Client: How does a binder grip a helical surface where oily side chains lie among charges of both signs? My target is a bacterial hydrogenase maturation protease.

Target sequence: MEAIDLLKEVVGQKTIFAGIGNALRGDDGFGPYFINKLREKNLLPEDHFLAVEDVPENFAFPISRKEADYVIFVDAVIVDAPPGAVVFGPLEAFDEIGEIASTHRMSLKLTARVIEETGKKVFILGIVPETTEFGRPMSPIVLQTAEELVELVSDLLSEKINPSENDLRKKPRKKHRARKMEKT

Starting minibinder: MTLEEAKEKLSELVDKFKEAKTDEEKRKLKIEILRQVIFIFKMLPSEEQRRKLVDEMDEIFEKYN

Modelled complex:
């Protein structure tokens, strides 16, 4: 199953998003940025979004008590790929993707064990950082990718909430209307 | 509770887990162990000690599941 197909399956009304990282350390702010921007779309209740900073283990039991099927941890990850590269998969398969290592791996592993005891499935949505230097803003490549991911996940959520309305927007007749607007 | 007291409590829970006979009792003890492990994890001074703690927990859960 391709990562996008899995993301389509997991993203929905029974999904918790937890952002990991420190906004004061460059691209380590990806997680907090992502969940804040997705929350601003108003597609899910406020309690579906958590900023867990660098201590996801403090939220293990609170998350485990939530009524949800899926938990997505959103984090900067260290893998052998260019900055801005994106990975998505179950936490268990995260180590099977080769040299992937989260900066919070042991904390995440422990947290996931608690969450999984309630039957929830735990996933990582990760981005490769360019810099995590203290005092730096998010790099342009990571920021642009984060914005694109927010829009993608927002579109996926919208499709699950209002599938017939979204289908009408994607049909060829919508393309005709878009071309007419371009001519005016 | 001190770190040493927490480790002693964890040891007791692990002994009960090894002796548990039903899936229900094992699940309850696993949750208690996880709670105690999180408490200890936060008190440990190094990532190496944290990694060792989590790895040992996983080994116990796998062996006596």

Consultant: The binder's second helix lays Leu34, Val37, Ile38 and Phe41 across the target's Phe61, Met106, Leu110 and Val114, while its third helix reaches target Lys109 and Arg113. All structures and outcomes here are computed, not measured. Each design is compared with the parent, the best so far.

Client: Would Arg35His, Phe41Ala and Lys42His together compromise the binder's hold?

Consultant: Yes, the predicted hold weakens. In the parent, Arg35 meets target Phe61, Phe41 covers target Glu57, Met106, Ser107 and Leu110, and Lys42 hydrogen-bonds to target Asn58. Losing the large ring plausibly hurts, but this design cannot be placed reliably on the target.

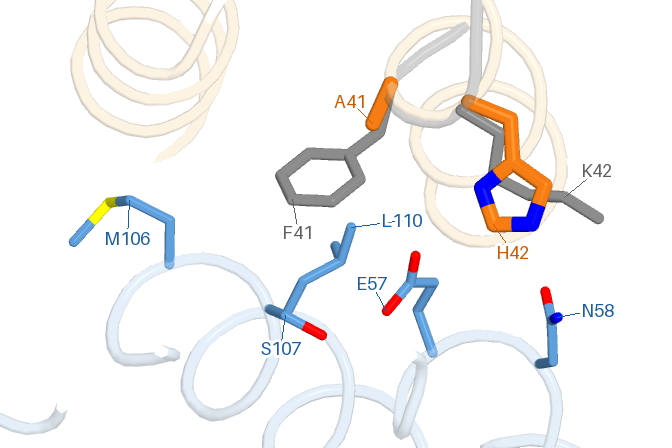
Phe41Ala and Lys42His overlaid on the parent's pose near target Glu57, Asn58 and Leu110, with old side chains gray, new ones orange and target residues blue. Each close-up shows one of several predicted models, with close polar atoms joined by dashes; a bond that most other predictions lack is treated as absent in the text.

Client: I'm deciding whether to order Ile31Met. Does it bind better or worse?

Consultant: Better, by prediction, and it becomes the parent. On the second helix, Ile31 only grazes target Phe61, whereas methionine rests against both Phe61 and Glu117. Its longer, flexible chain probably supplies the missing reach.

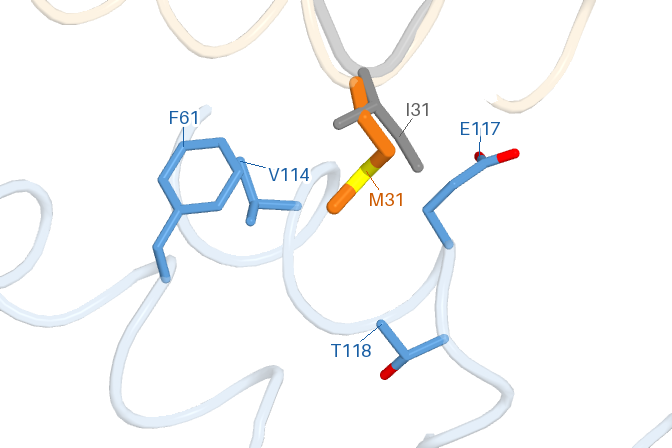
Ile31Met with target Phe61 and Glu117.

Client: Imagine a version differing only by Arg35Gly and Pro45Asp. How would its affinity compare?

Consultant: Predicted affinity is comparable, so the parent stays. Glycine gives up most contact with target Phe61 but removes a positive charge near target Arg65, effects that may cancel. Loop position 45 makes no lasting contact either way.

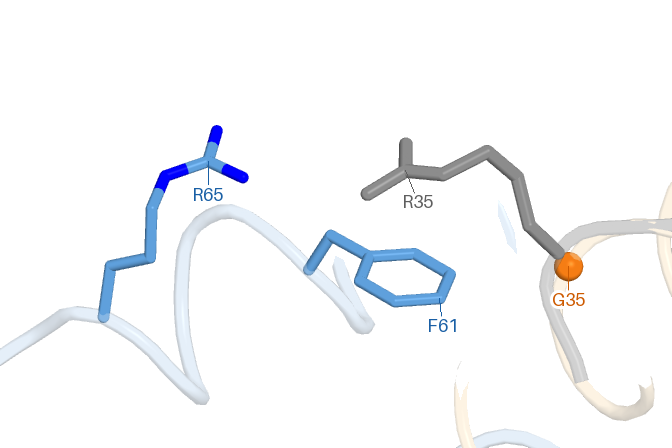
Arg35Gly with target Phe61 and Arg65.

Client: Is a design with Lys30Gln, Val37Ser and Phe61Leu expected to keep, gain or lose binding?

Consultant: It is expected to lose binding. Lys30's salt bridge to target Glu117 and Val37's contact with target Leu110 disappear, and the binder sits differently: Gln30 meets target Glu57, while Ser37 and Leu61 meet the target's own Phe61. The lost contacts may help set the orientation.

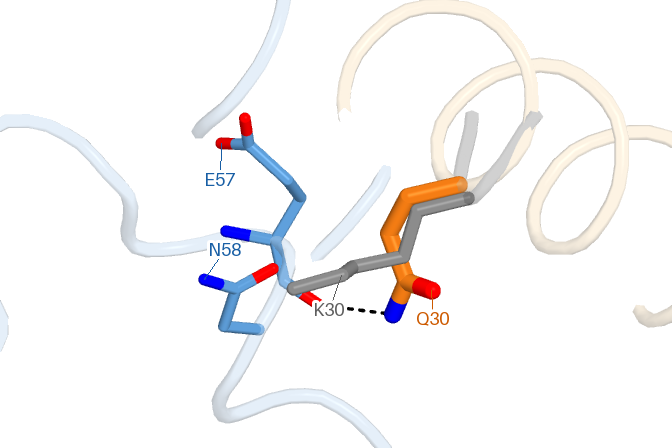
Lys30Gln with target Glu57 and Asn58, the parent overlaid on the new pose.

Client: Would Phe61Leu with Glu62Asp compromise the hold?

Consultant: Unlikely; the modelled hold tightens, and both carry forward. Neither third-helix position steadily engages the target beforehand. Now Leu61 lies against target Arg113 and Asp62 forms a salt bridge with it. That suits arginine's hydrocarbon stem and charged tip, though the credit cannot be divided.

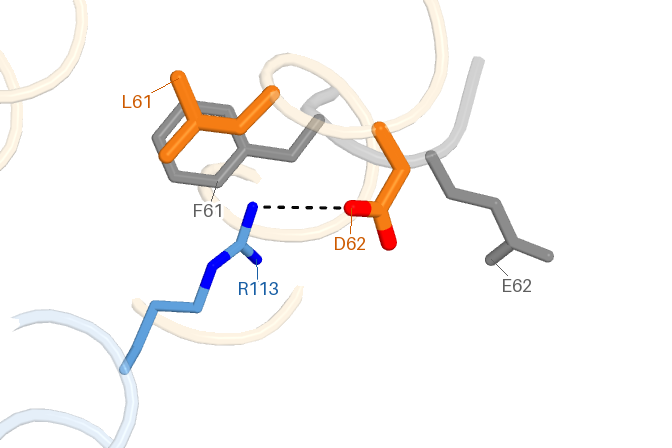
Phe61Leu and Glu62Asp with target Arg113.

Client: Does Phe41Trp with Glu47Tyr bind better or worse than this parent?

Consultant: Worse; predicted binding drops. Trp41 keeps phenylalanine's partners and Tyr47 gains target Met106, but Val37 leaves target Leu110, Ile38 leaves target Phe61, and Asp55 loses its salt bridge to target Lys109. The added bulk may lever the helices away.

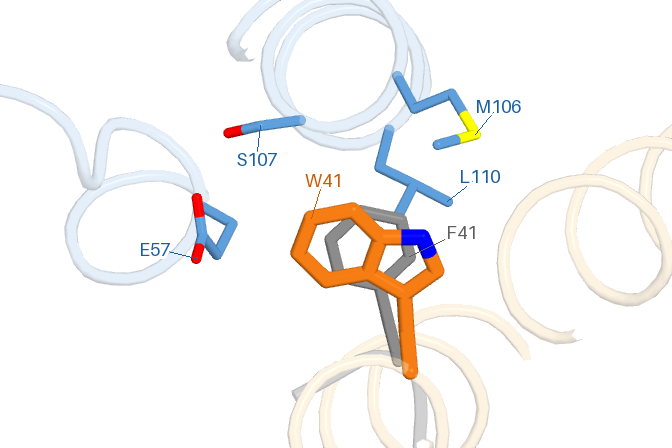
Phe41Trp with target Glu57, Met106, Ser107 and Leu110.

Client: Imagine Arg27Lys, Pro45Asp and Arg51Glu together. How would affinity compare?

Consultant: Computed affinity is higher, making this the parent. On the third helix, Glu51 keeps arginine's contact with target Met106 and adds a salt bridge to target Arg105. This charge reversal is the likeliest explanation, though not isolated: Lys27 merely brushes target Glu117, and Asp45 has no steady partner.

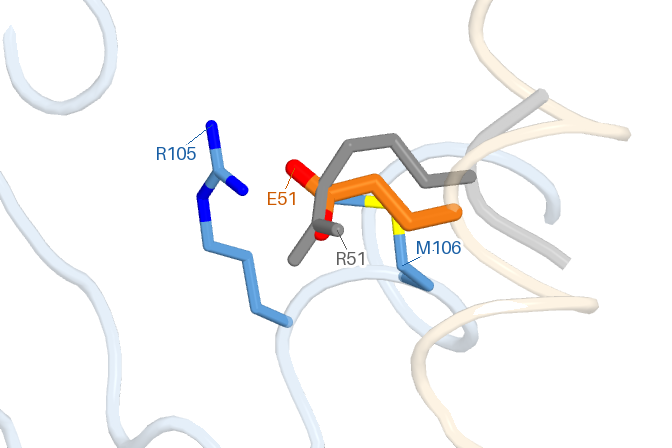
Arg51Glu with target Arg105 and Met106.

Client: Would Arg50Lys, Asp55Asn and Asp58Val keep, gain or lose binding?

Consultant: A gain is predicted, and all three join the parent. The contacts don't readily explain it. The aspartates' salt bridges give way to a hydrogen bond from Asn55 to target Lys109 and a faint touch of Val58 on target Arg113. Position 50 still skims target Met106, while Val54 replaces binder Met57 against target Leu110.

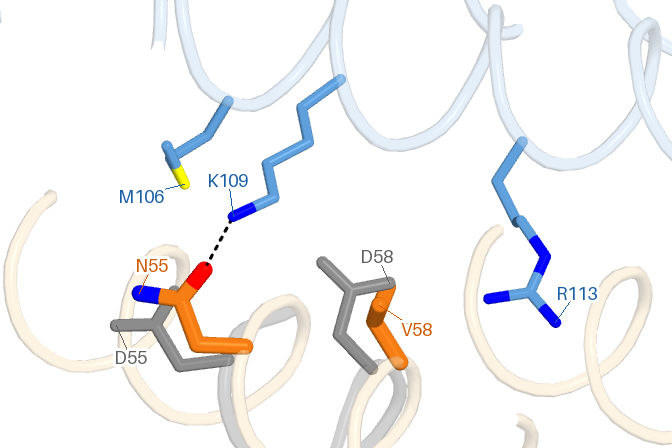
Asp58Val and Asp55Asn with target Met106, Lys109 and Arg113.

Client: Would Asp23Lys, Gln49Glu and Ile60Val loosen the hold?

Consultant: Unlikely; the predicted hold is about the same, and the parent stays. None of these helical positions consistently touches the target, before or after.

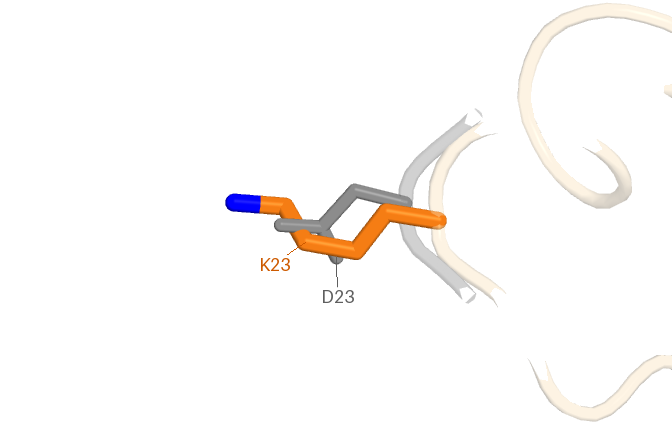
Asp23Lys, with no target residue near enough to draw.

Client: I'm considering Leu34Tyr, Arg35Met and Phe41Arg. Better or worse?

Consultant: Worse; modelled binding falls. Tyr34 adds target Phe61 and Glu117 to leucine's contacts, and Met35 stays on Phe61. Arg41 forms a salt bridge with target Glu57 but abandons Met106, Ser107 and Leu110. An ion pair may be poor compensation for uncovering that largely nonpolar patch.

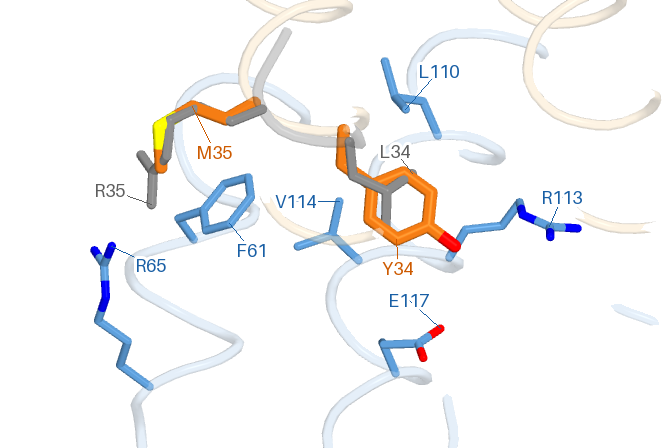
Leu34Tyr and Arg35Met with target Phe61, Arg113, Val114 and Glu117.

Client: Picture the parent with Ile38Trp and Asp62Arg. How would affinity compare?

Consultant: Predicted affinity is far lower. Trp38 retains isoleucine's partners and adds a hydrogen bond to target Glu57's backbone, but binder Lys42 slips off Glu57. Arg62 forfeits the salt bridge to target Arg113. Crowding and charge reversal could both contribute.

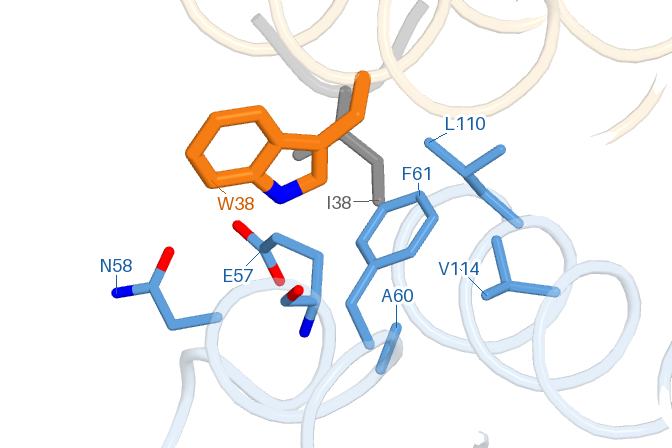
Ile38Trp with target Glu57, Phe61 and Leu110.

Client: Should I expect Arg35Leu with Val37Phe to keep, gain or lose binding?

Consultant: Expect a large loss. Leu35 still meets target Phe61, but Phe37 hardly reaches target Leu110, where valine nestles. Binder Leu34 also loses target Arg113, and Asn55 its hydrogen bond to target Lys109, suggesting that the ring fits badly and disturbs its neighbours.

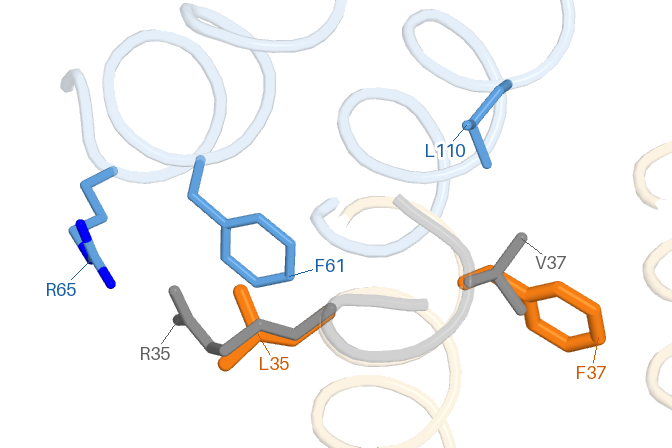
Arg35Leu and Val37Phe with target Phe61, Arg65 and Leu110.

Client: Would Lys30Ala, Leu34Val and Val54His compromise the hold?

Consultant: Yes, severely, in the prediction. The salt bridge to target Glu117 goes, position 34 loses target Val114, and the binder shifts. Position 54 leaves target Met106 and Lys109 for Glu57, Phe61, Thr111 and Val114. Larger, more polar histidine may not fit valine's place.

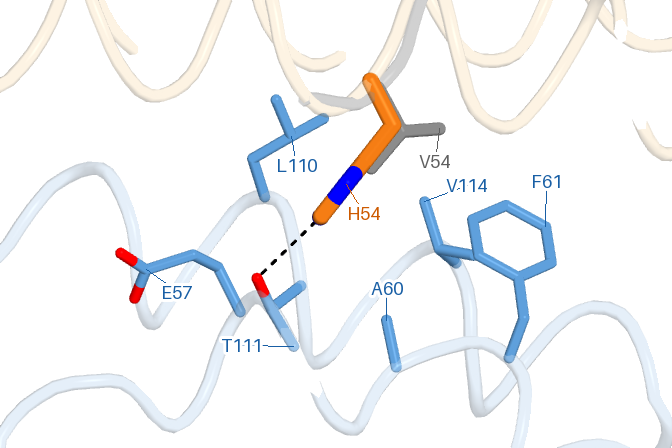
Val54His with target Glu57, Phe61, Leu110 and Thr111, the parent overlaid on the new pose.

Client: If I order Arg35Ile, Lys50Leu and Asp62Trp together, is binding better or worse?

Consultant: Far worse, as computed. The parent touches target Phe61, Met106 and Arg113 from these positions, and tryptophan cannot replace aspartate's salt bridge. With no dependable arrangement for this design, the cause remains uncertain.

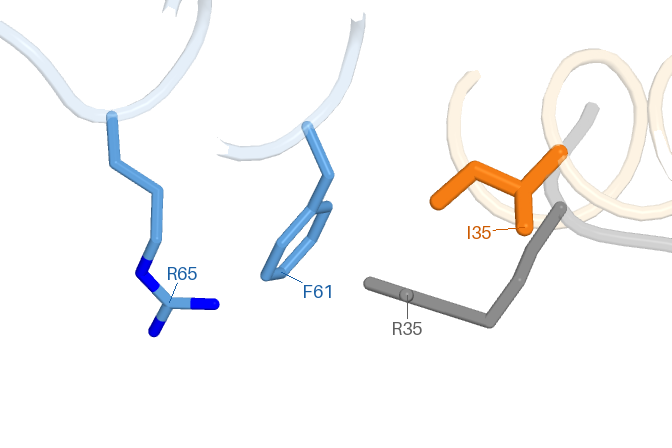
Arg35Ile with target Phe61 and Arg65.

Client: Suppose the only substitutions are Glu32Asp and Glu56Gly. What happens to affinity?

Consultant: It is predicted to be roughly unchanged, so neither is kept. Both positions lack stable target contacts before and after, which may explain why even glycine, usually unfavorable in helices, is tolerated.

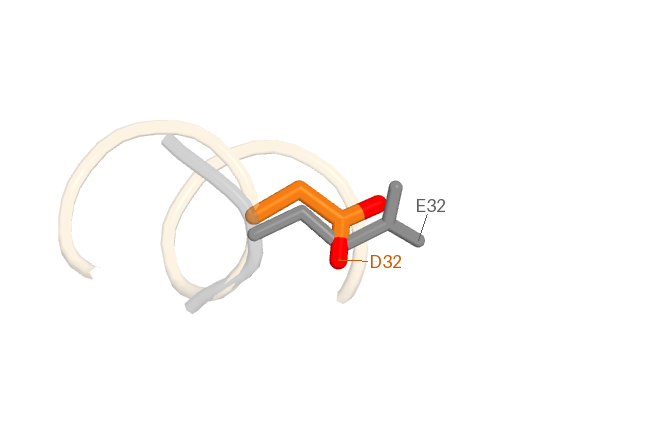
Glu32Asp, with no target residue within drawing range.

Client: Would Asn55Lys with Asp62Ser keep, gain or lose binding?

Consultant: A heavy loss is predicted. The hydrogen bond to target Lys109 and salt bridge to target Arg113 vanish, and Val54 leaves target Leu110. The new lysine probably repels Lys109, while serine has no charge to offer Arg113.

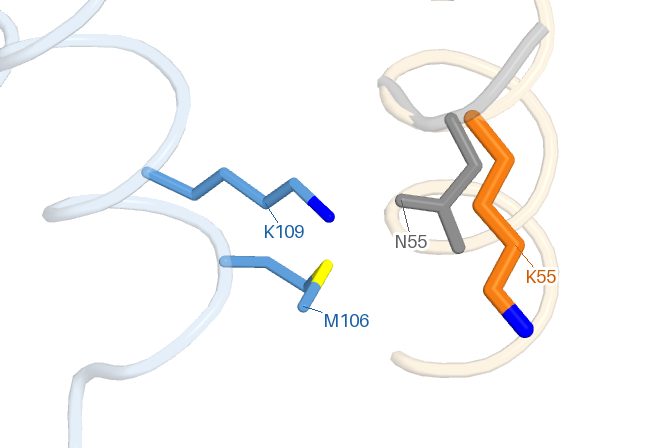
Asn55Lys with target Met106 and Lys109.

Client: Which design comes out best overall?

Consultant: The one carrying Arg27Lys, Ile31Met, Pro45Asp, Arg50Lys, Arg51Glu, Asp55Asn, Asp58Val, Phe61Leu and Glu62Asp, which is predicted to bind far better than the start.

Its sequence: MTLEEAKEKLSELVDKFKEAKTDEEKKKLKMEILRQVIFIFKMLDSEEQKEKLVNEMVEILDKYN

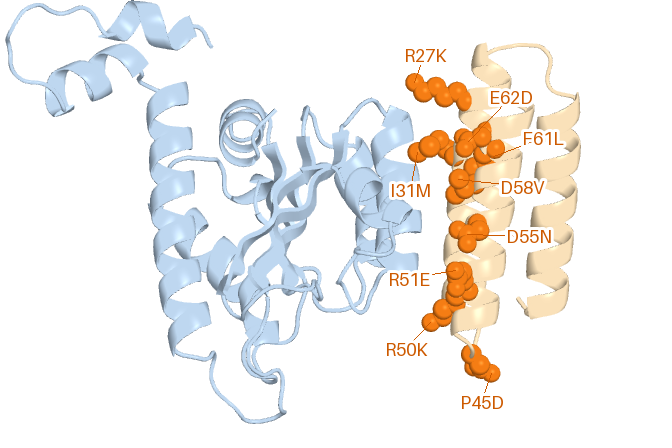
The final complex, target pale blue and binder pale orange, with side chains that differ from the start as orange spheres.

Client: So what does this target want from a binder?

Consultant: The predictions favor a closely fitted nonpolar centre: binder Met31, Leu34, Val37, Ile38, Phe41 and Val54 over target Phe61, Met106, Leu110 and Val114. Around it, they favor complementary polar groups: Lys30 for target Glu117, Lys42 for target Asn58, Glu51 for target Arg105, Asn55 for target Lys109, and Asp62, beside nonpolar Leu61, for target Arg113.

Only Met31's benefit is isolated, so the cautions rest on combined substitutions. The predictions disfavor designs that replace Phe41, put large rings at 37, 38 or 54, or remove Lys30's charge. Every design that gives up Asp62 fares far worse, which argues for keeping an acid facing target Arg113.